A lysine on one strand of the target, a DUF1934 domain-containing protein, meets both CDR1 and CDR3 of the starting nanobody through hydrogen bonds, packing and a salt bridge.

Target sequence: MQKVKIEVLNKKIQEEPIEVVYMGNLEEKDGYTSVTYEESALTGMEGVFTKLHIDQEEMVLFRTGNIESKMIFRKDHKDVFVYKMEVGSMSMAVETKEYSIQEEEGTTHVYIRYRLDIAGDVGEENEMNIHITKKS

Starting binder sequence: EVQLVESGGGLVQPGGSLTLSCAASGFTSDTYIMAWYRQAPGKKRELVAYITKLDNANYMKSVKGRFTISRDNAKNSVYLQMNSLRAEDTAVYYCAAWDIVYFRLYWGQGTLVTVSS

Predicted complex (target, then binder):
Amino acid sequence: MQKVKIEVLNKKIQEEPIEVVYMGNLEEKDGYTSVTYEESALTGMEGVFTKLHIDQEEMVLFRTGNIESKMIFRKDHKDVFVYKMEVGSMSMAVETKEYSIQEEEGTTHVYIRYRLDIAGDVGEENEMNIHITKKS
Amino acid sequence: EVQLVESGGGLVQPGGSLTLSCAASGFTSDTYIMAWYRQAPGKKRELVAYITKLDNANYMKSVKGRFTISRDNAKNSVYLQMNSLRAEDTAVYYCAAWDIVYFRLYWGQGTLVTVSS
Repeated sequence: MQKVKIEVLNKKIQEEPIEVVYMGNLEEKDGYTSVTYEESALTGMEGVFTKLHIDQEEMVLFRTGNIESKMIFRKDHKDVFVYKMEVGSMSMAVETKEYSIQEEEGTTHVYIRYRLDIAGDVGEENEMNIHITKKS
Repeated sequence: EVQLVESGGGLVQPGGSLTLSCAASGFTSDTYIMAWYRQAPGKKRELVAYITKLDNANYMKSVKGRFTISRDNAKNSVYLQMNSLRAEDTAVYYCAAWDIVYFRLYWGQGTLVTVSS
């Protein structure tokens, strides 16, 4: 397995960006990239594992463990999904406005602009930047 | 900086009532789910209830009908009204805020509730 550093930079429209850095693993497949990492107490999601499936058209974000979900980020698409927690589950929707991917020598950058609606509450627009860097 | 401060814990008799409060500060948007968790001695922390911005609430089975979660968005506060308290409700209760956009879960310090004769 290829070790990678994953830098996730999230920005709500009226706030300063928040960056979280992970160490994880990358597996390249024909036509997409699979990246896995463990969440930590730093994000408040200890016991949760994140997997990203990344290709030219979309990113799918899976969470497993204490939280279970599957989110699809694809330009001009509204993905309705179930966010499962210990007490119960709720419906959410992610509406992706922009999705782009740039790949350079050993580094992948994913940019996503989206809106997340939670249990029927219309959310705000957000940006996510993910930098994945191959290590050793 | 996001801060959550709980209050209202204490000693109460079985069958009694108690109201927990959580004051939140440092938030610049209304997109958080607010929640109460609890942890009894020797047990795992468990989600008790959550509430969305539009007052959509959900409860764990053992507290449904006895506990009510509510929020005051103008004050950035969340409350847990606990009625018909039982010995098994004894725990440290934690306020939590879930920021889905930043993939962050913020915790308060906890407040102890003891249900005992």

All structures and outcomes here are computed rather than measured, and real binding may differ.

That lysine, K12, pairs with binder D99 and lies against binder V101 and Y102. Binder I33, Y50 and I100 cover a hydrophobic surface that includes target M90, M92, L116 and I118, while CDR2 hydrogen-bonds to target D121. Each mutant is made from, and compared with, the incumbent, the best binder so far.

## Mutant 1

With W to Y at position 98 and Y to S at position 102, predicted binding is worse. In the incumbent, W98 rests on target M45, I67 and Y83, and binder Y102 spans target N10, K11, K12 and I18. Smaller side chains plausibly sacrifice packing, but the mutant cannot be placed reliably.

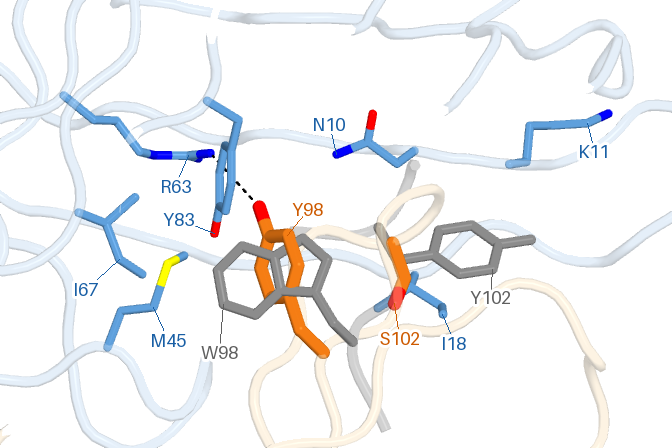
Y102S and W98Y near target N10, I18, M45 and Y83, with old side chains gray, new ones orange and target residues blue. In every panel, a dashed line is a polar contact in that particular model; the discussion ignores those that don't recur across predictions.

## Mutant 2

After Y to F at position 50 and V to Q at position 101, the modelled grip neither tightens nor loosens. Binder F50 still touches target M90. The glutamine adds hydrogen bonds to target K12 and the backbone of L116 and E124, which may only repay the cost of removing water from its amide.

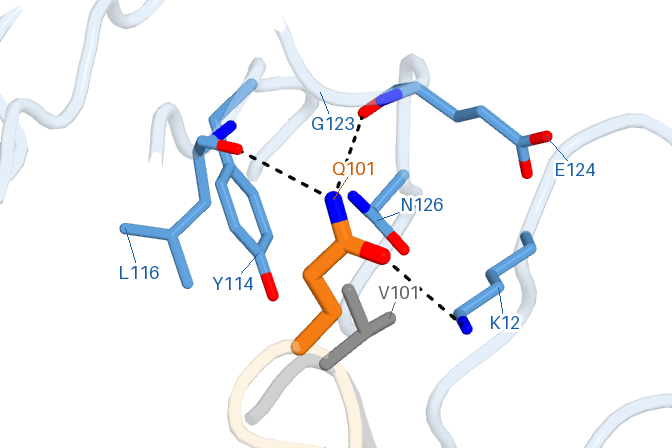
V101Q among target K12, Y114, L116, E124 and N126.

## Mutant 3

For Y to F at position 32 and L to F at position 54, binding is expected to hold. Binder Y32 only grazes target K12, so little is at stake when that contact fades. Binder F54 still leans on target D121, although the backbone hydrogen bonds from positions 53 and 54 disappear.

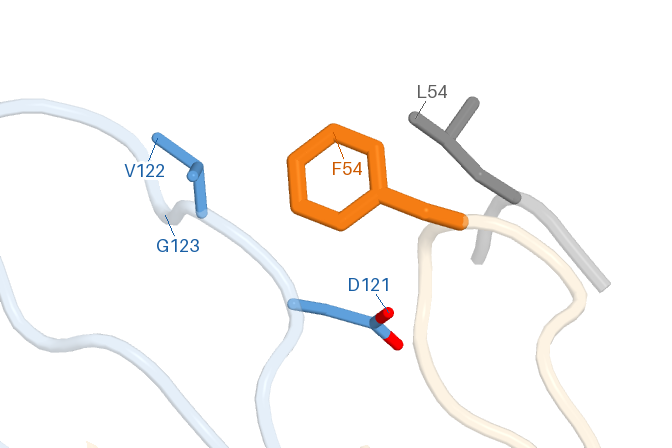
L54F beside target D121, V122 and G123, with the old binder overlaid on the new pose.

## Mutant 4

The mutant with T to W at position 31, W to V at position 98 and Y to K at position 102 is predicted to associate less readily than the incumbent. No dependable pose emerges. The mutations replace a threonine that hydrogen-bonds to target K12 and remove two well-packed rings, and any of these losses could be responsible.

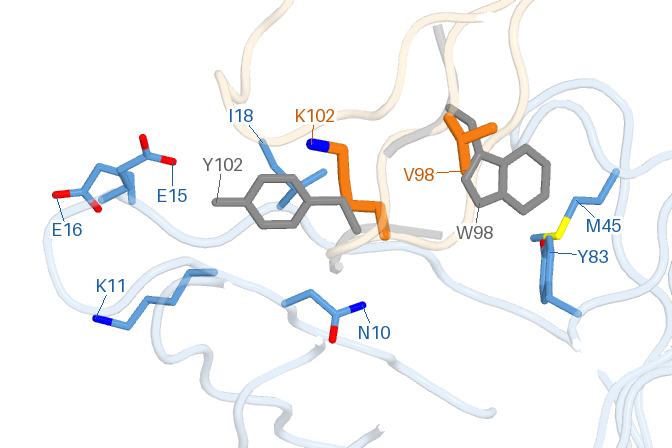
Y102K and W98V with target N10, E15, I18, M45 and Y83.

## Mutant 5

In the computed complex, the mutant with K to H at position 53 and F to W at position 103 binds as favorably as the incumbent. The histidine trades a backbone hydrogen bond to target D121 for packing against I118. The tryptophan stays on target R63 and hydrogen-bonds to Y114, but contacts lost elsewhere may offset this.

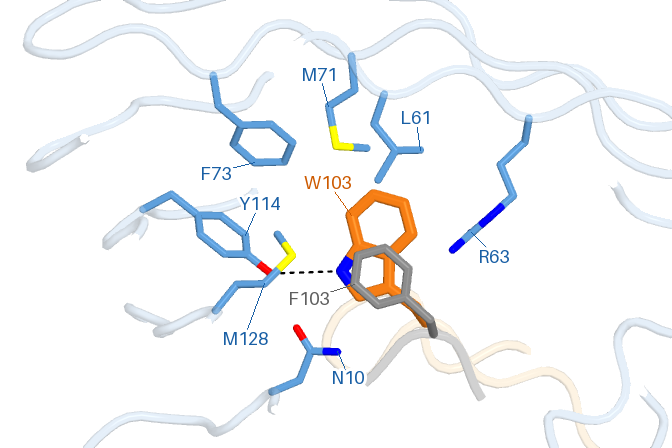
F103W among target N10, R63, M71, Y114 and M128.

## Mutant 6

With T to N at position 28, L to H at position 54 and L to I at position 105, predicted binding is essentially unaffected. Position 28 releases target E15, while the histidine adds a hydrogen bond to target D121. Binder I105 keeps the backbone pairing with target T43 and also reaches M45.

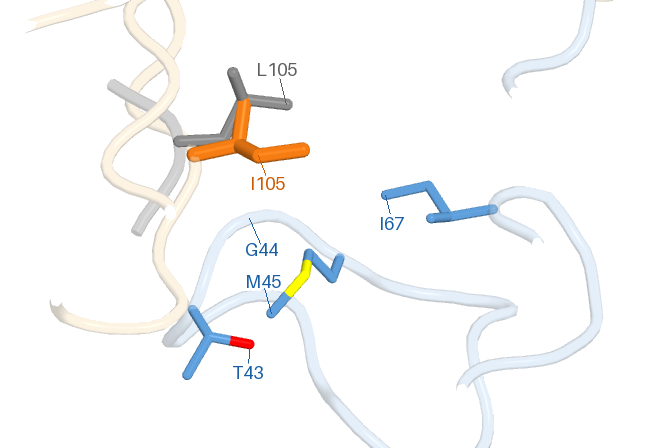
L105I beside target T43, G44, M45 and I67.

## Mutant 7

After V to D at position 101, Y to E at position 102 and F to L at position 103, the modelled grip loosens. The original residues pack around target N10 and K12. Adjacent carboxylates would probably be costly to bury there, even near a lysine, though the new arrangement is uncertain.

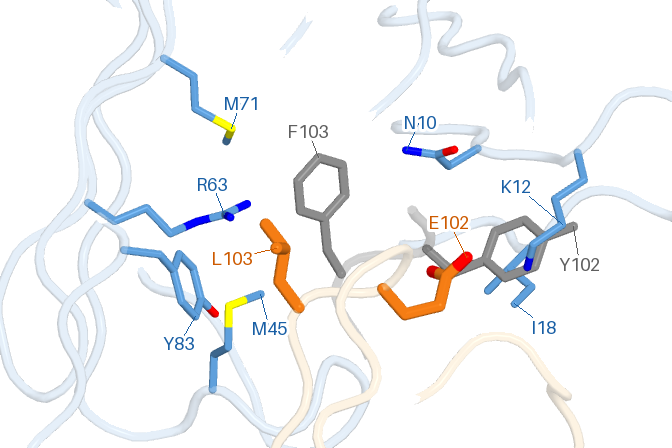
F103L and Y102E with target N10, K12, I18 and R63.

## Mutant 8

For K to D at position 53, Y to S at position 102 and L to I at position 105, binding is expected to fall. The new contacts cannot be trusted. Since mutant 6 tolerates I105, suspicion rests on the missing tyrosine ring or the added negative charge near target D121.

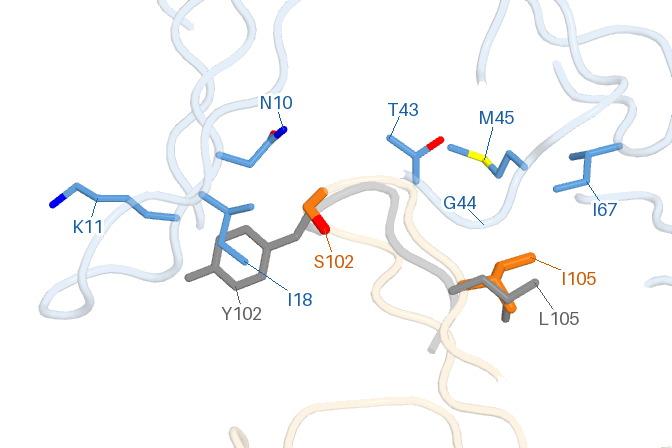
Y102S and L105I with target N10, I18, T43 and M45.

## Mutant 9

The mutant with K to S at position 53, I to P at position 100 and Y to T at position 102 is predicted to associate less readily. Like every earlier mutant lacking Y102, it has no well-defined pose. This suggests that the tyrosine's packing and hydrogen bond to target E15 matter, although it is never mutated alone.

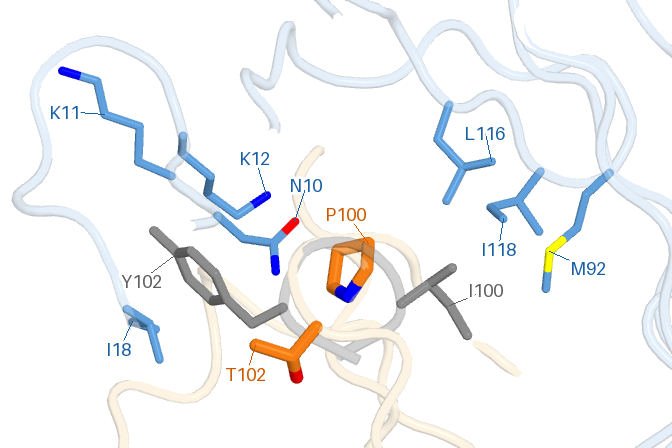
Y102T and I100P with target K12, I18, M92 and L116.

## Mutant 10

In the computed complex, the mutant with I to P at position 100, F to L at position 103 and L to N at position 105 binds as favorably as the incumbent. Proline loses target Y83 but retains M92, L116 and I118, making it a less likely culprit in mutant 9. Leucine touches target M45 and R63, and asparagine hydrogen-bonds to the backbone of target G44 instead of T43.

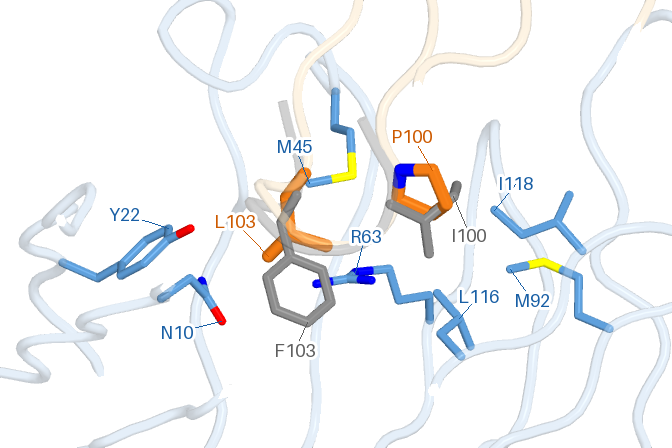
F103L and I100P with target M45, R63, M92 and I118.

## Mutant 11

With Y to Q at position 32 and T to F at position 52, predicted binding is far better. Position 32 still only brushes target K12. Position 52 exchanges a hydrogen bond to target D121 for packing on I118 and A119, and binder Y50 gains contacts with target V87 and G88. Covering nonpolar surface with a ring is the likely benefit, though neither mutation is tested alone. Both carry forward in the new incumbent.

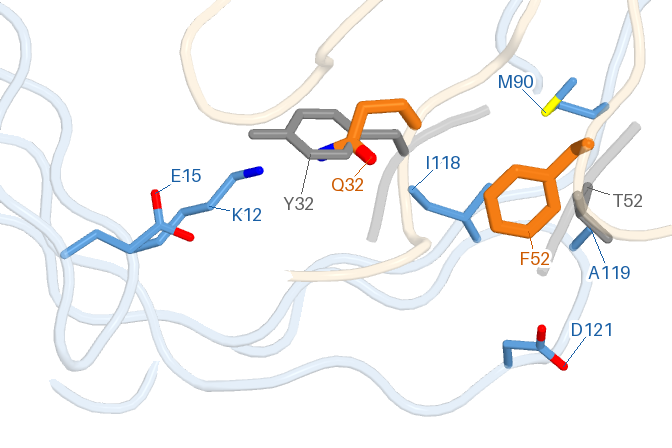
T52F and Y32Q with target K12, M90, I118, A119 and D121.

## Mutant 12

After I to L at position 33 and F to L at position 103, the modelled grip loosens sharply. The incumbent's F103 now sits among target E39, M45, V48, R63 and I67, which leucine hardly reaches. Binder L33 keeps target M90, but the pose shifts, breaking the salt bridge to target K12 and binder Y50's hydrogen bonds. Either mutation could drive the shift.

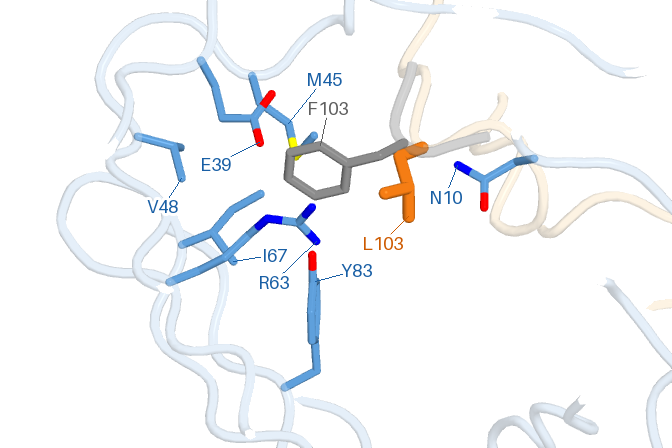
F103L among target E39, M45, V48, R63 and I67.

## Mutant 13

For T to S at position 31, F to D at position 52 and F to L at position 103, binding is expected to fall steeply. No credible pose results. Binder T31 has only marginal contacts, so losing both rings is the likelier cause, especially as aspartate brings charge toward target I118 and the like-charged D121.

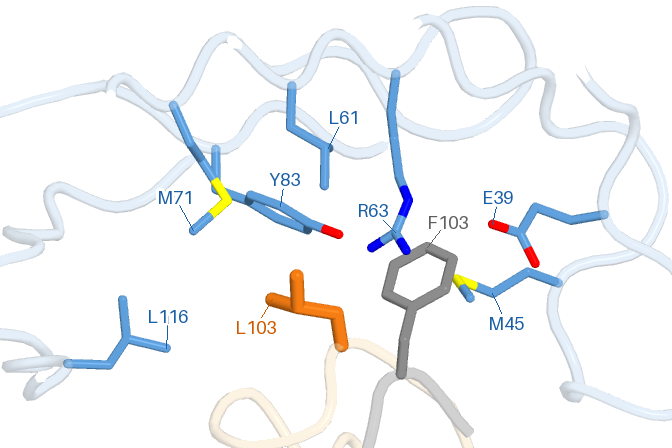
F103L with target E39, M45, R63 and Y83.

## Mutant 14

The mutant with T to S at position 31 and R to F at position 104 is predicted to associate far less readily. The incumbent's R104 lies along target I18 and T43, where a rigid ring may fit poorly. The new pose is unresolved, and the old contacts do not explain so large a loss.

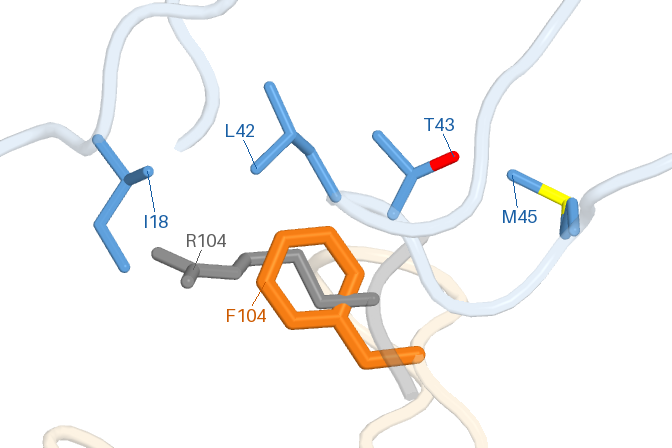
R104F beside target I18, L42, T43 and M45.

## Mutant 15

In the computed complex, the mutant with T to V at position 31, F to L at position 52 and Y to R at position 106 binds less favorably than the incumbent. Positions 31 and 106 remain peripheral. Leucine keeps target I118 but loses A119, the pose moves, and binder Y50 leaves target V87 and G88. The ring at 52 may help seat CDR2.

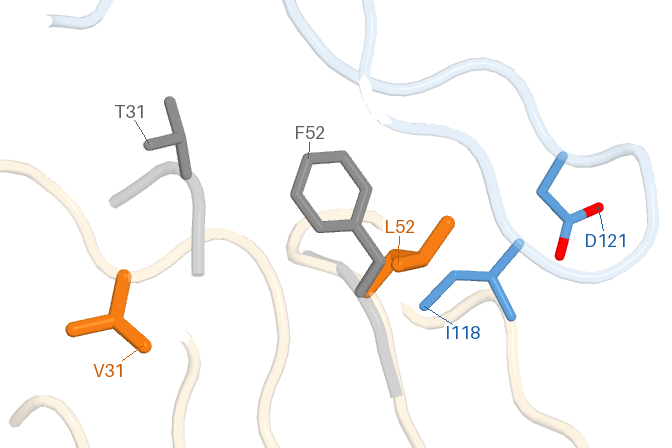
F52L and T31V near target I118 and D121, with the old binder overlaid on the new pose.

## Mutant 16

With F to G at position 103 and R to F at position 104, predicted binding is far worse. Glycine removes the side chain lying against target M45, R63 and I67 and may make CDR3 more flexible. Without a reliable pose, and with F104 also present in mutant 14, the cause stays open.

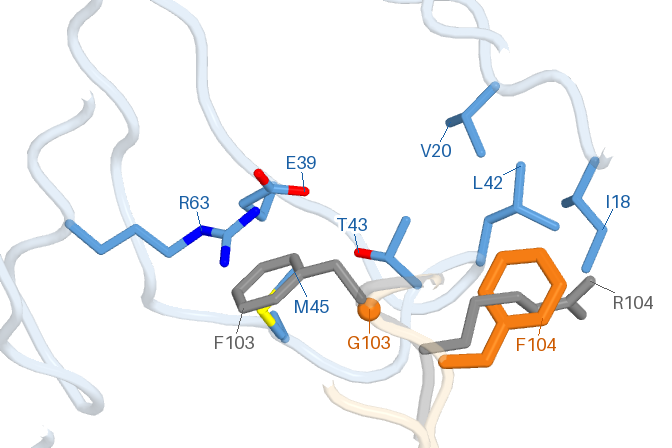
F103G and R104F with target I18, E39, T43, M45 and R63.

## Mutant 17

After F to V at position 52 and Y to L at position 106, the modelled grip loosens. Valine touches target M90 but appears too short for I118 and A119. Position 106 loses its faint contact with target I18, and binder F103 slips from target E39 and V48.

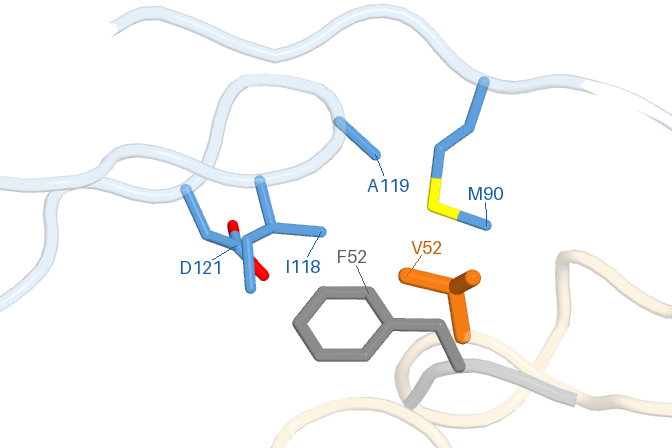
F52V beside target M90, I118, A119 and D121.

## Mutant 18

For W to E at position 98, F to L at position 103 and L to I at position 105, binding is expected to rise. Position 98 gives up target M45 and I67 and hydrogen-bonds to target Y83, whose hydroxyl suits a carboxylate. Binder I105 picks up target M45, and binder R104 gains a hydrogen bond to the backbone of target L42. These gains may outweigh the sparse contacts of L103, but no mutation is isolated. All three carry forward.

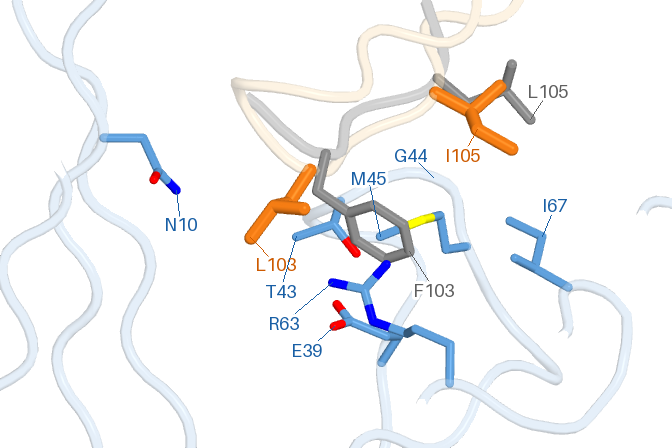
F103L and L105I with target T43, G44, M45 and R63.

## Final design and target preferences

Mutant 18 is the best overall, differing from the start by Q32, F52, E98, L103 and I105. It is predicted to bind far better than the starting nanobody, with moderate confidence in the modelled interface.

Final binder sequence: EVQLVESGGGLVQPGGSLTLSCAASGFTSDTQIMAWYRQAPGKKRELVAYIFKLDNANYMKSVKGRFTISRDNAKNSVYLQMNSLRAEDTAVYYCAAEDIVYLRIYWGQGTLVTVSS

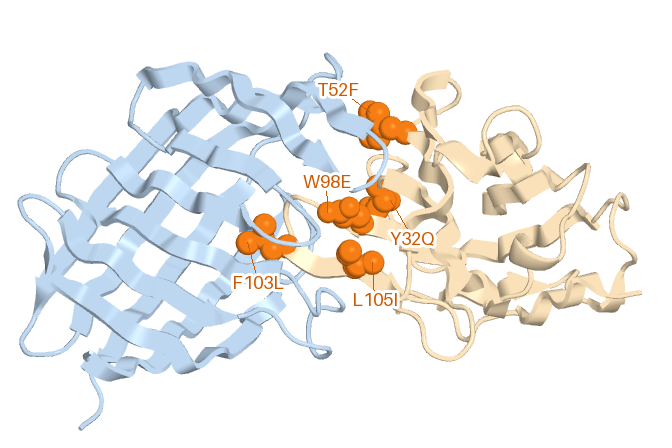
The final complex, with the target pale blue, the binder pale orange and side chains that differ from the start as orange spheres.

The predictions favor a binder that covers the target's nonpolar surface around M85, V87, M90 and I118, using binder I33, L47, Y50 and an aromatic ring at 52. Designs with threonine, aspartate, leucine or valine at 52 all fare worse, though always alongside other differences.

In CDR3, they favor retaining acidic D99 opposite target K12, a nonpolar residue at 100 against target M92 and L116, and especially tyrosine at 102. Arginine at 104 and an aliphatic residue at 105 suit the target loop from L42 to M45. Positions 98 and 103 appear to depend on context: the best design combines E98 and L103 with I105, yet L103 also occurs in much weaker predicted binders.

The predictions argue against replacing Y102 with a small or charged residue, shrinking F52, or placing phenylalanine at 104, and extra hydrogen bonds do not reliably improve computed binding.